# A nanobody against an ATP-binding cassette domain from Periweissella

The starting design was a 125-residue nanobody, modelled against a largely helical patch of an ATP-binding cassette domain-containing protein from Periweissella. Every structure and effect described here came from a computed model of the complex, not from measurement.

Target: MLELKKLSFAYNETDIIFKNLTKKIPYKRIGIIGSNGIGKTTLLNLIDGRDKYTGTINCSKSTFLVDFDLEKYGAFTVAEFFEMISSLKSFNSDLLYELCEKVNVNQLLDKKIKNLSKGSNKKIALLVAFASHRELLLLDEPFEAIDAASNQALMEILPRLEKELIIVSHDLGYLKCSVDKVYVMEGGKLDEL

Starting nanobody: QVQLQESGGGTVQPGGSLKLSCSAAPETSFRFRIMGWFRQAPGQEREFVAGIGSGLGFPYYADSVKGRFTISRDNAMNAVYLQMNSVKAEDTAVYYCAARRRFGTISIPENYDYWGQGTQVTVSS

Predicted structure:
């Protein structure tokens, strides 16, 4: 899936996040745990090409870093937003329609996105990501603030997707059900749990 | 112009099995996003039996048929099937195939755009 070769990144001279991080990750689905502020989100951003770094990130898969902030679509109803997404060839509309029923989003269709709870926004954003044709999903705390029934539905969906995953989460139970291997990030290093 | 066609209805003994099939005629250039089955017994409203999506194929069942009926579909043929096992007298009804391309709750008949003519299933000794 992913290879890091001498990966180095700092926000400034005193905020060094990674220094020569070298790791070969053979698994298709991984979880990352670690303390808040240790660099988990930073790693996802670097993999998605959002910041400059030194060293090499080898990833042959198209990435999708999920943005749970849908505020710029706030005036749209959920239905209008999904119809827009469904018109784009970069998305699998058949899958999007099926997943709305599975995650019980159909009751939200008439609501404006700006009026949705944090958990509902996450569900909408996750469904769009699942329907994307991108091959590797980068998920930062996807289970947080989502109701238990919806998280259970996510646990049924994830194994059936033909996608690779990197999931940052504090919930080891959800991670172990979702990924092939869990890594611990500590001191700018990644080691298997 | 697109019509759904059911087959496989008939008479079956209590505890027996029956398989219903449904497909579109003529062949369509598009895939139905949801296909399913509804049924209507004399003097009752049409009720949801089972439904299935075209993506990952998650099945949905009314509580009254869970564990006894199995829905499946063939996306290439745009066809849906209902395997009815351990049938009961209360399963006697006209069974309707239904399909749609739009969003909506799977168990609500008003959300379906395409319907079959219905096929009679009778459970009797």
């Amino acid at each position: 899936m992913l290879e890091l070769k001498k990966l180095s990144f700092a926000y400034n001279e005193t905020d060094i996040i990674f220094k020569n991080l070298t790791k070969k990750i053979p698994y298709k689905r991984i979880g990352i745990i670690g303390s808040n502020g240790i660099g988990k989100t930073t790693l996802l951003n670097l993999i998605d090409g959002r910041d400059k770094y030194t060293g090499t990130i080898n990833c042959s898969k198209s990435t999708f870093l999920v943005d749970f902030d849908l505020e710029k679509y706030g005036a749209f109803t959920v239905a209008e937003f999904f119809e827009m997404i469904s018109s784009l060839k970069s998305f699998n509309s058949d899958l999007l329609y099926e997943l709305c029923e599975k995650v019980n989003v159909n009751q939200l269709l008439d609501k404006k996105i700006k009026n949705l709870s944090k958990g509902s926004n996450k569900k909408i954003a996750l469904l769009v990501a699942f329907a994307s044709h991108r091959e590797l999903l980068l998920l930062d705390e996807p289970f947080e603030a989502i109701d238990a029934a919806s998280n259970q539905a996510l646990m049924e969906i994830l194994p059936r997707l033909e996608k690779e995953l990197i999931i940052v989460s504090h919930d080891l139970g959800y991670l172990k059900c979702s990924v092939d291997k869990v890594y611990v990030m500590e001191g700018g290093k990644l080691d298997e749990l | 112009q697109v019509q759904l066609q059911e087959s496989g209805g008939g008479t079956v003994q209590p505890g027996g099995s029956l398989k219903l099939s449904c497909s579109a005629a003529p062949e369509t250039s598009f895939r139905f996003r949801i296909m399913g089955w509804f049924r209507q017994a004399p003097g009752q409203e049409r009720e949801f039996v089972a439904g299935i999506g075209s993506g990952l194929g998650f099945p949905y069942y009314a509580d009254s048929v869970k564990g006894r009926f199995t829905i499946s579909r063939d996306n290439a043929m745009n066809a849906v099937y209902l395997q009815m096992n351990s049938v009961k007298a209360e399963d006697t009804a006209v069974y309707y195939c239904a399909a749609r391309r739009r969003f909506g709750t799977i168990s609500i008949p008003e959300n379906y755009d395409y319907w079959g003519q219905g096929t009679q299933v009778t459970v009797s000794s």

Numbering runs sequentially along each chain rather than by an antibody scheme. In CDR1, R31 and R33 formed salt bridges with target D94. The CDR2 backbone from G55 to F58 hydrogen-bonded to target E98, while binder L56, F58 and Y60 rested against target side chains including L95, K102, I157 and R160. In CDR3, F103 lay against target F82, Y97, C100 and L109, and I106 met target E101. Each mutant carried changes to the nanobody and was compared with the incumbent, the best design up to that point.

## 1. G55->V

G55->V was predicted to bind better. Valine kept this CDR2 position's backbone hydrogen bond to target E98 and added packing against target D94 and L95, while binder L56 reached target L161. The extra nonpolar contact apparently outweighed the loss of binder R31's salt bridge and of F58's packing on target E98. This mutant became the incumbent.

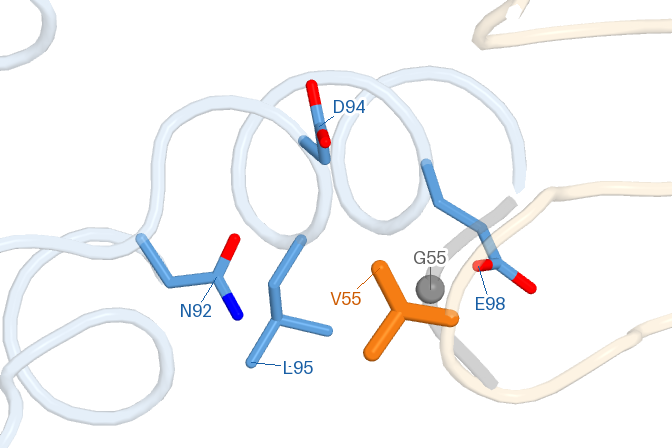
G55->V beside target D94, L95 and E98, with the old side chain in gray, the new in orange and target residues in blue. Throughout, dashed lines are the polar contacts of just the one model drawn; some don't hold up in repeat predictions, and the text doesn't count them.

## 2. G57->K

G57->K scored level with the incumbent and was not kept. The backbone still bonded to target E98, but the lysine formed no salt bridge with it, and binder R33 lost a hydrogen bond to target Y97.

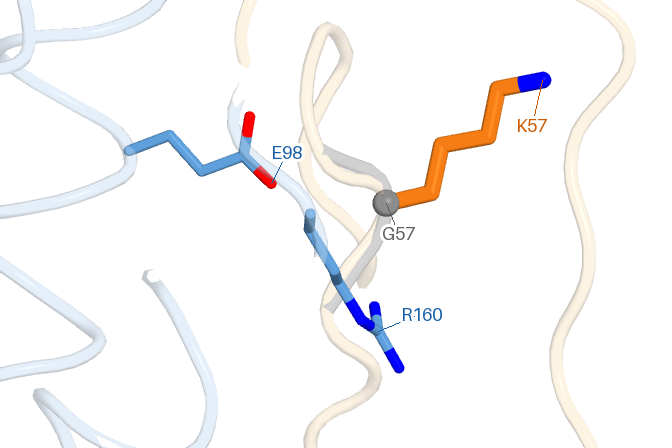
G57->K with target E98 and R160.

## 3. S29->T/V55->G

The calculation disfavored S29->T/V55->G, and the incumbent stood. Neither residue at CDR1 position 29 made steady contact with the target. Glycine at 55 gave up the packing on target D94 and L95 and restored the starting contacts, making it the likelier cause.

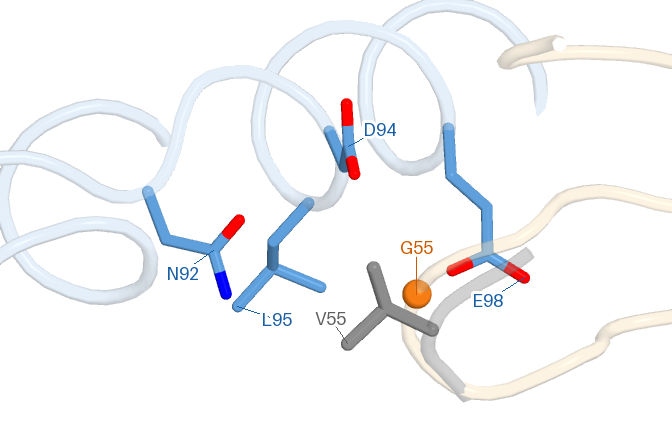
V55->G with target N92, D94, L95 and E98.

## 4. R100->L/F103->M

R100->L/F103->M brought a predicted gain and became the incumbent. In CDR3, leucine gave up the arginine's salt bridge to target E101 and found no steady contact of its own. Methionine kept the phenylalanine's hydrophobic partners, target F82, Y97 and L109, but exchanged C100 for A79. Binder Y60 gained a hydrogen bond to the target E98 backbone, while binder R33 and L56 each lost a contact. Neither change could be credited from this mutant alone.

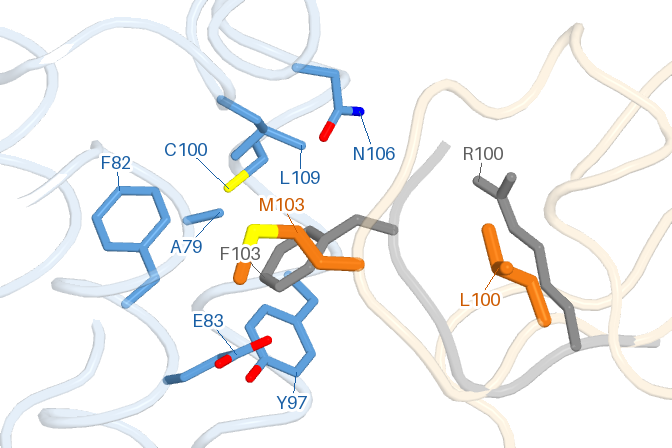
R100->L/F103->M with target residues including A79, F82, Y97 and L109.

## 5. S29->T

S29->T alone made no appreciable predicted difference and was set aside. The position still lacked steady target contact, which supported attributing the loss in mutant 3 to the removal of valine.

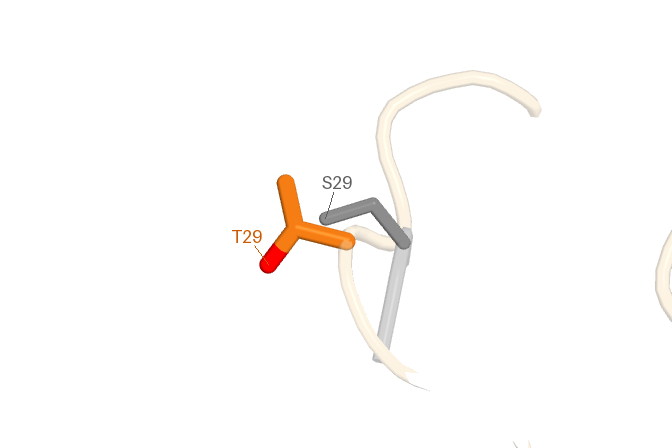
S29->T, with no target residue near enough to be drawn.

## 6. G53->R

G53->R was strongly disfavored by the calculation and was dropped. This CDR2 glycine had only grazed target E98, and the mutant could not be placed reliably on the target. Although arginine complements glutamate in charge, there may have been no room for it beside the loop.

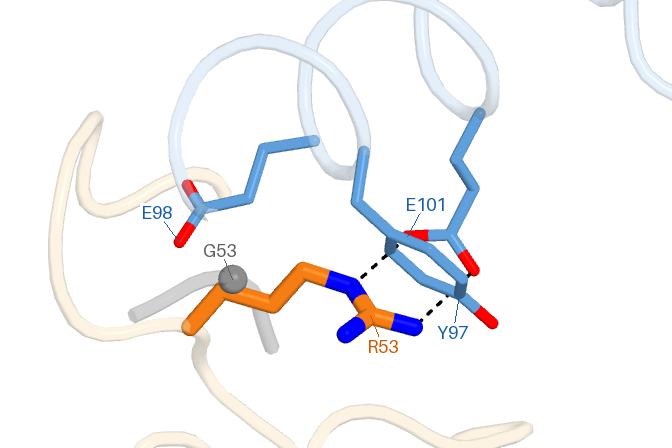
G53->R with target Y97, E98 and E101.

## 7. Y60->I

Y60->I scored below the incumbent, so tyrosine stayed. Its ring had lain against target E101 and K102, with a hydrogen bond to the target E98 backbone. Isoleucine, shorter and without a hydroxyl, just brushed E101. Backbone hydrogen bonds from binder S54 to target E98 and binder G104 to target N106 also disappeared, suggesting that tyrosine helped seat both loops.

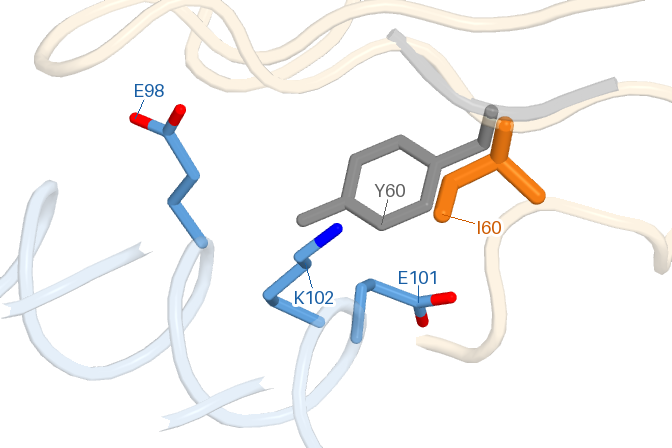
Y60->I with target E98, E101 and K102.

## 8. I34->T

I34->T was predicted to boost binding and was carried forward. Neither side chain at this CDR1 position touched the target steadily, and the only difference at the interface was that binder Y60 lost its bond to target E98. The contacts did not explain the gain.

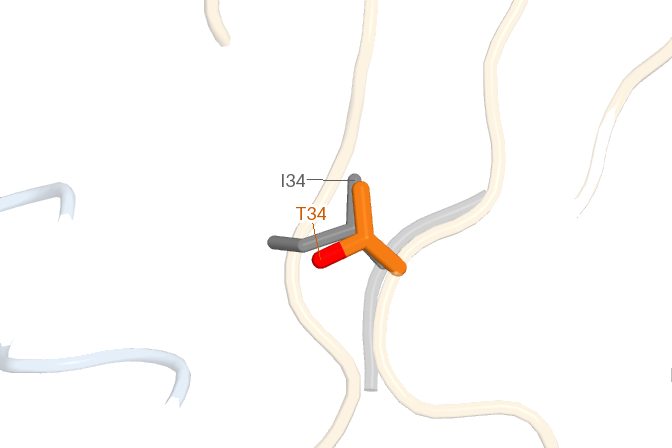
I34->T, with no target residue close enough to show.

## 9. I106->H

I106->H gave a predicted loss and was not adopted. Histidine preserved this CDR3 position's backbone bond and packing with target E101, and even added a hydrogen bond to it. Possibly that bond did not repay the cost of removing water from a polar ring.

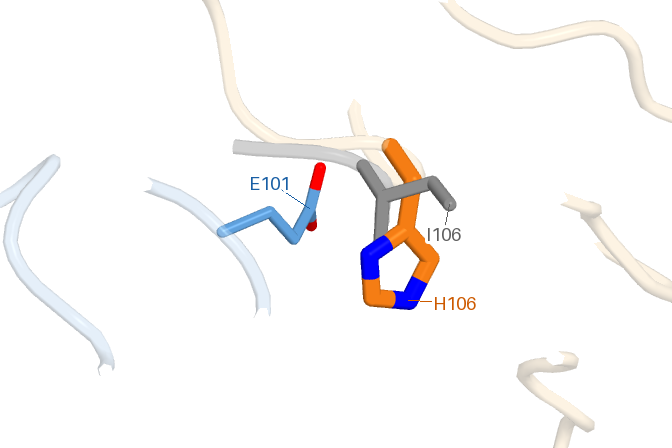
I106->H with target E101.

## 10. L56->A

L56->A was predicted to bind far worse, and leucine was retained. The backbone bonds to target E98 and R160 survived, but alanine lost the packing against target L95 and R160. Backbone pairing alone seemed insufficient without a sizeable nonpolar side chain.

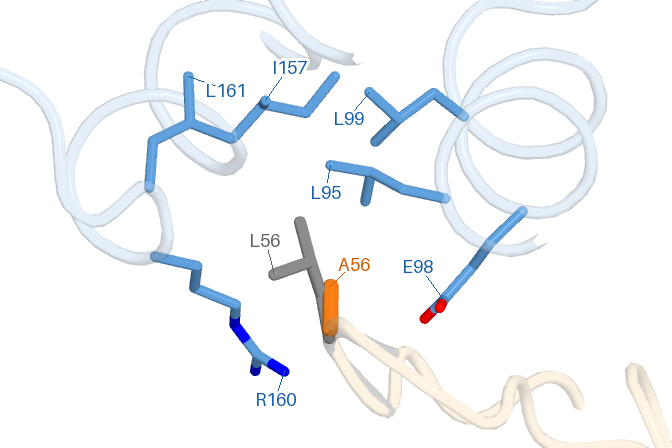
L56->A with target residues including L95, E98, R160 and L161.

## 11. G57->I

G57->I scored far below the incumbent and was discarded. The backbone bond to target E98 remained, so the contacts offered no explanation. Since lysine had been tolerated here, size alone was an unlikely cause; isoleucine's branching next to the backbone may have strained the loop.

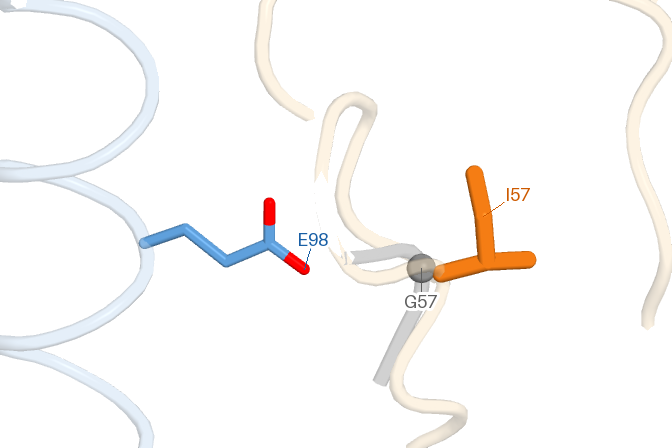
G57->I with target E98.

## 12. F58->Y

F58->Y produced a large predicted loss and was not kept. Phenylalanine had packed against target K102, E156, I157 and R160. Tyrosine gained a hydrogen bond to the E156 backbone but lost I157, while binder L56 picked up packing on target E98. The hydroxyl may have displaced the ring from its most hydrophobic partner.

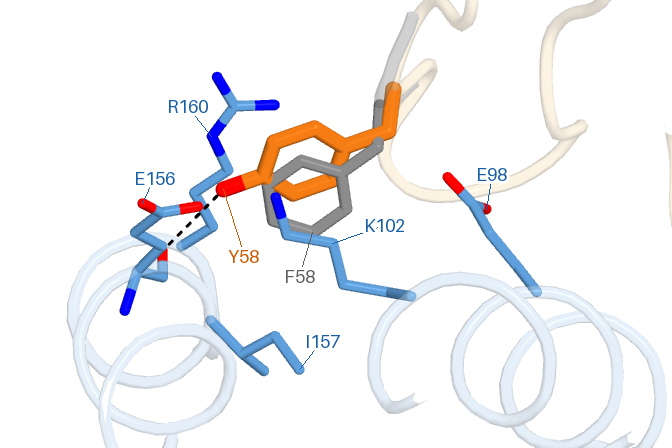
F58->Y with target K102, E156, I157 and R160.

## 13. R102->P

The calculation favored R102->P, which became the incumbent. The CDR3 arginine had made no steady contact, whereas proline packed against target Y97. Binder M103 also reached target E83, and binder S54 bonded to the target D94 backbone. Proline stacks well on aromatic rings and may also have stiffened the loop in a suitable shape.

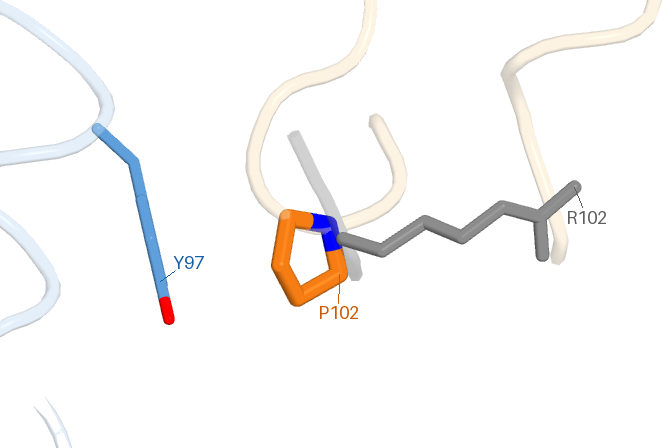
R102->P with target Y97.

## 14. M103->F

M103->F left predicted binding about the same, and methionine stayed. Phenylalanine regained target C100, lost A79 and E83, and kept F82, Y97 and L109. Either large hydrophobic residue seemed to serve, hinting that R100->L had driven the gain in mutant 4, although the surrounding sequence had since changed.

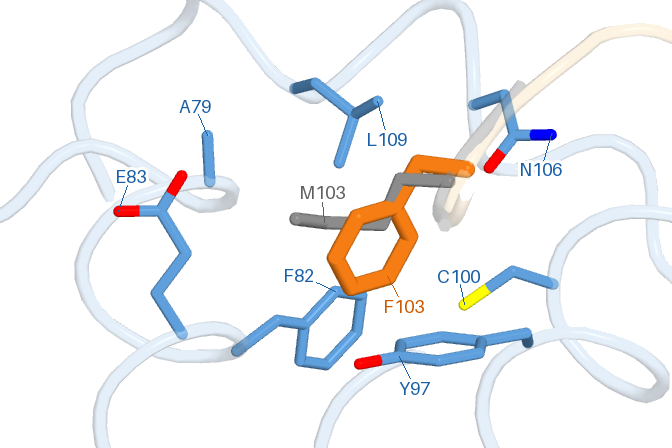
M103->F with target residues including F82, Y97, C100 and L109.

## 15. L56->S

L56->S was predicted to diminish binding sharply and was rejected. Leucine had nestled against target L95, R160 and L161; with serine, the model found no dependable binding arrangement. As with alanine, a small side chain probably left this nonpolar surface uncovered.

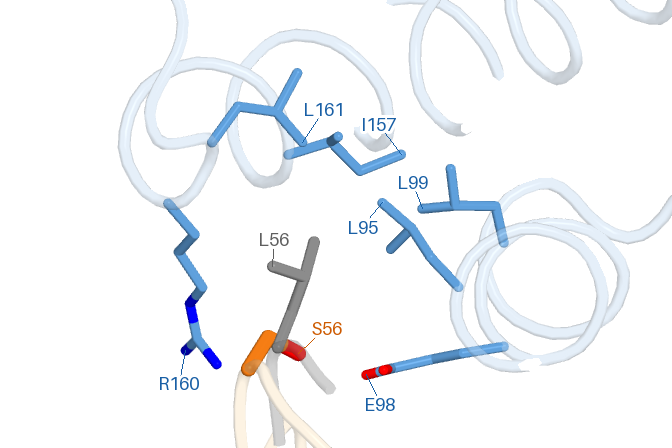
L56->S laid onto the earlier design's pose, with target residues including L95, R160 and L161.

## 16. F58->D/T105->Y

F58->D/T105->Y scored far below the incumbent, which remained in place. Aspartate formed salt bridges with target K102 and R160 but lost the ring's packing and the backbone bond to target E98. In CDR3, threonine had only skimmed target E101 and N106, whereas tyrosine packed on N106 and Q107 and bonded to the Q107 backbone. Binder S54 lost its bond to target D94, and binder L56 its contact with target L161. The changes were not separated, but mutant 12 made the loss of phenylalanine a plausible cause.

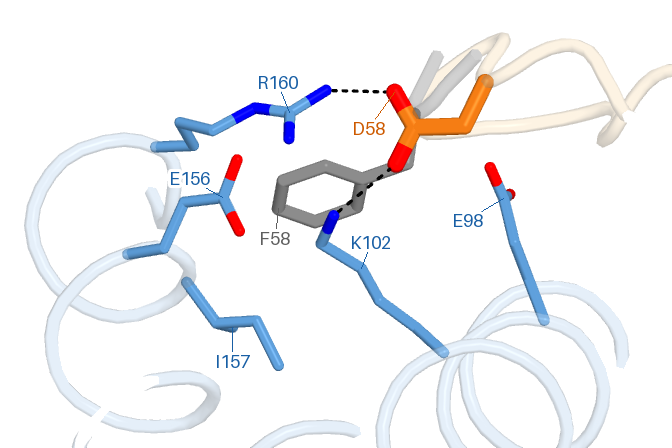
F58->D with target E98, K102, E156, I157 and R160.

## What the target wants from a binder

The best design was mutant 13, carrying I34->T/G55->V/R100->L/R102->P/F103->M. It scored far above the start, with a confidently predicted interface.

Final nanobody: QVQLQESGGGTVQPGGSLKLSCSAAPETSFRFRTMGWFRQAPGQEREFVAGIGSVLGFPYYADSVKGRFTISRDNAMNAVYLQMNSVKAEDTAVYYCAALRPMGTISIPENYDYWGQGTQVTVSS

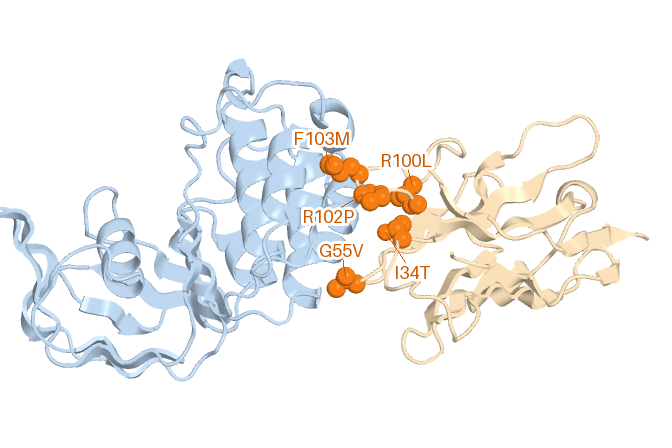
The final complex, target in pale blue and nanobody in pale orange, with side chains that differ from the start as orange spheres.

The predictions favored a CDR2 backbone bonded to target E98 from binder positions 54 to 58, surrounded by well-fitted nonpolar side chains. These were valine at 55 against target D94 and L95, leucine at 56 against L95, R160 and L161, and phenylalanine at 58 reaching I157. Tyrosine suited binder position 60, beside target E101 and K102.

In CDR3, they favored proline at 102 against target Y97, methionine or phenylalanine at 103 against target F82 and L109, and isoleucine at 106 against target E101. Binder T34 and probably L100 helped without steady contact.

The calculations argued against arginine at binder position 53, small residues at 56, isoleucine at 57 or 60, and polar replacements at 58 or 106. Although this patch is rich in charge, mutants that added hydrogen bonds or salt bridges in place of nonpolar side chains were predicted to bind worse.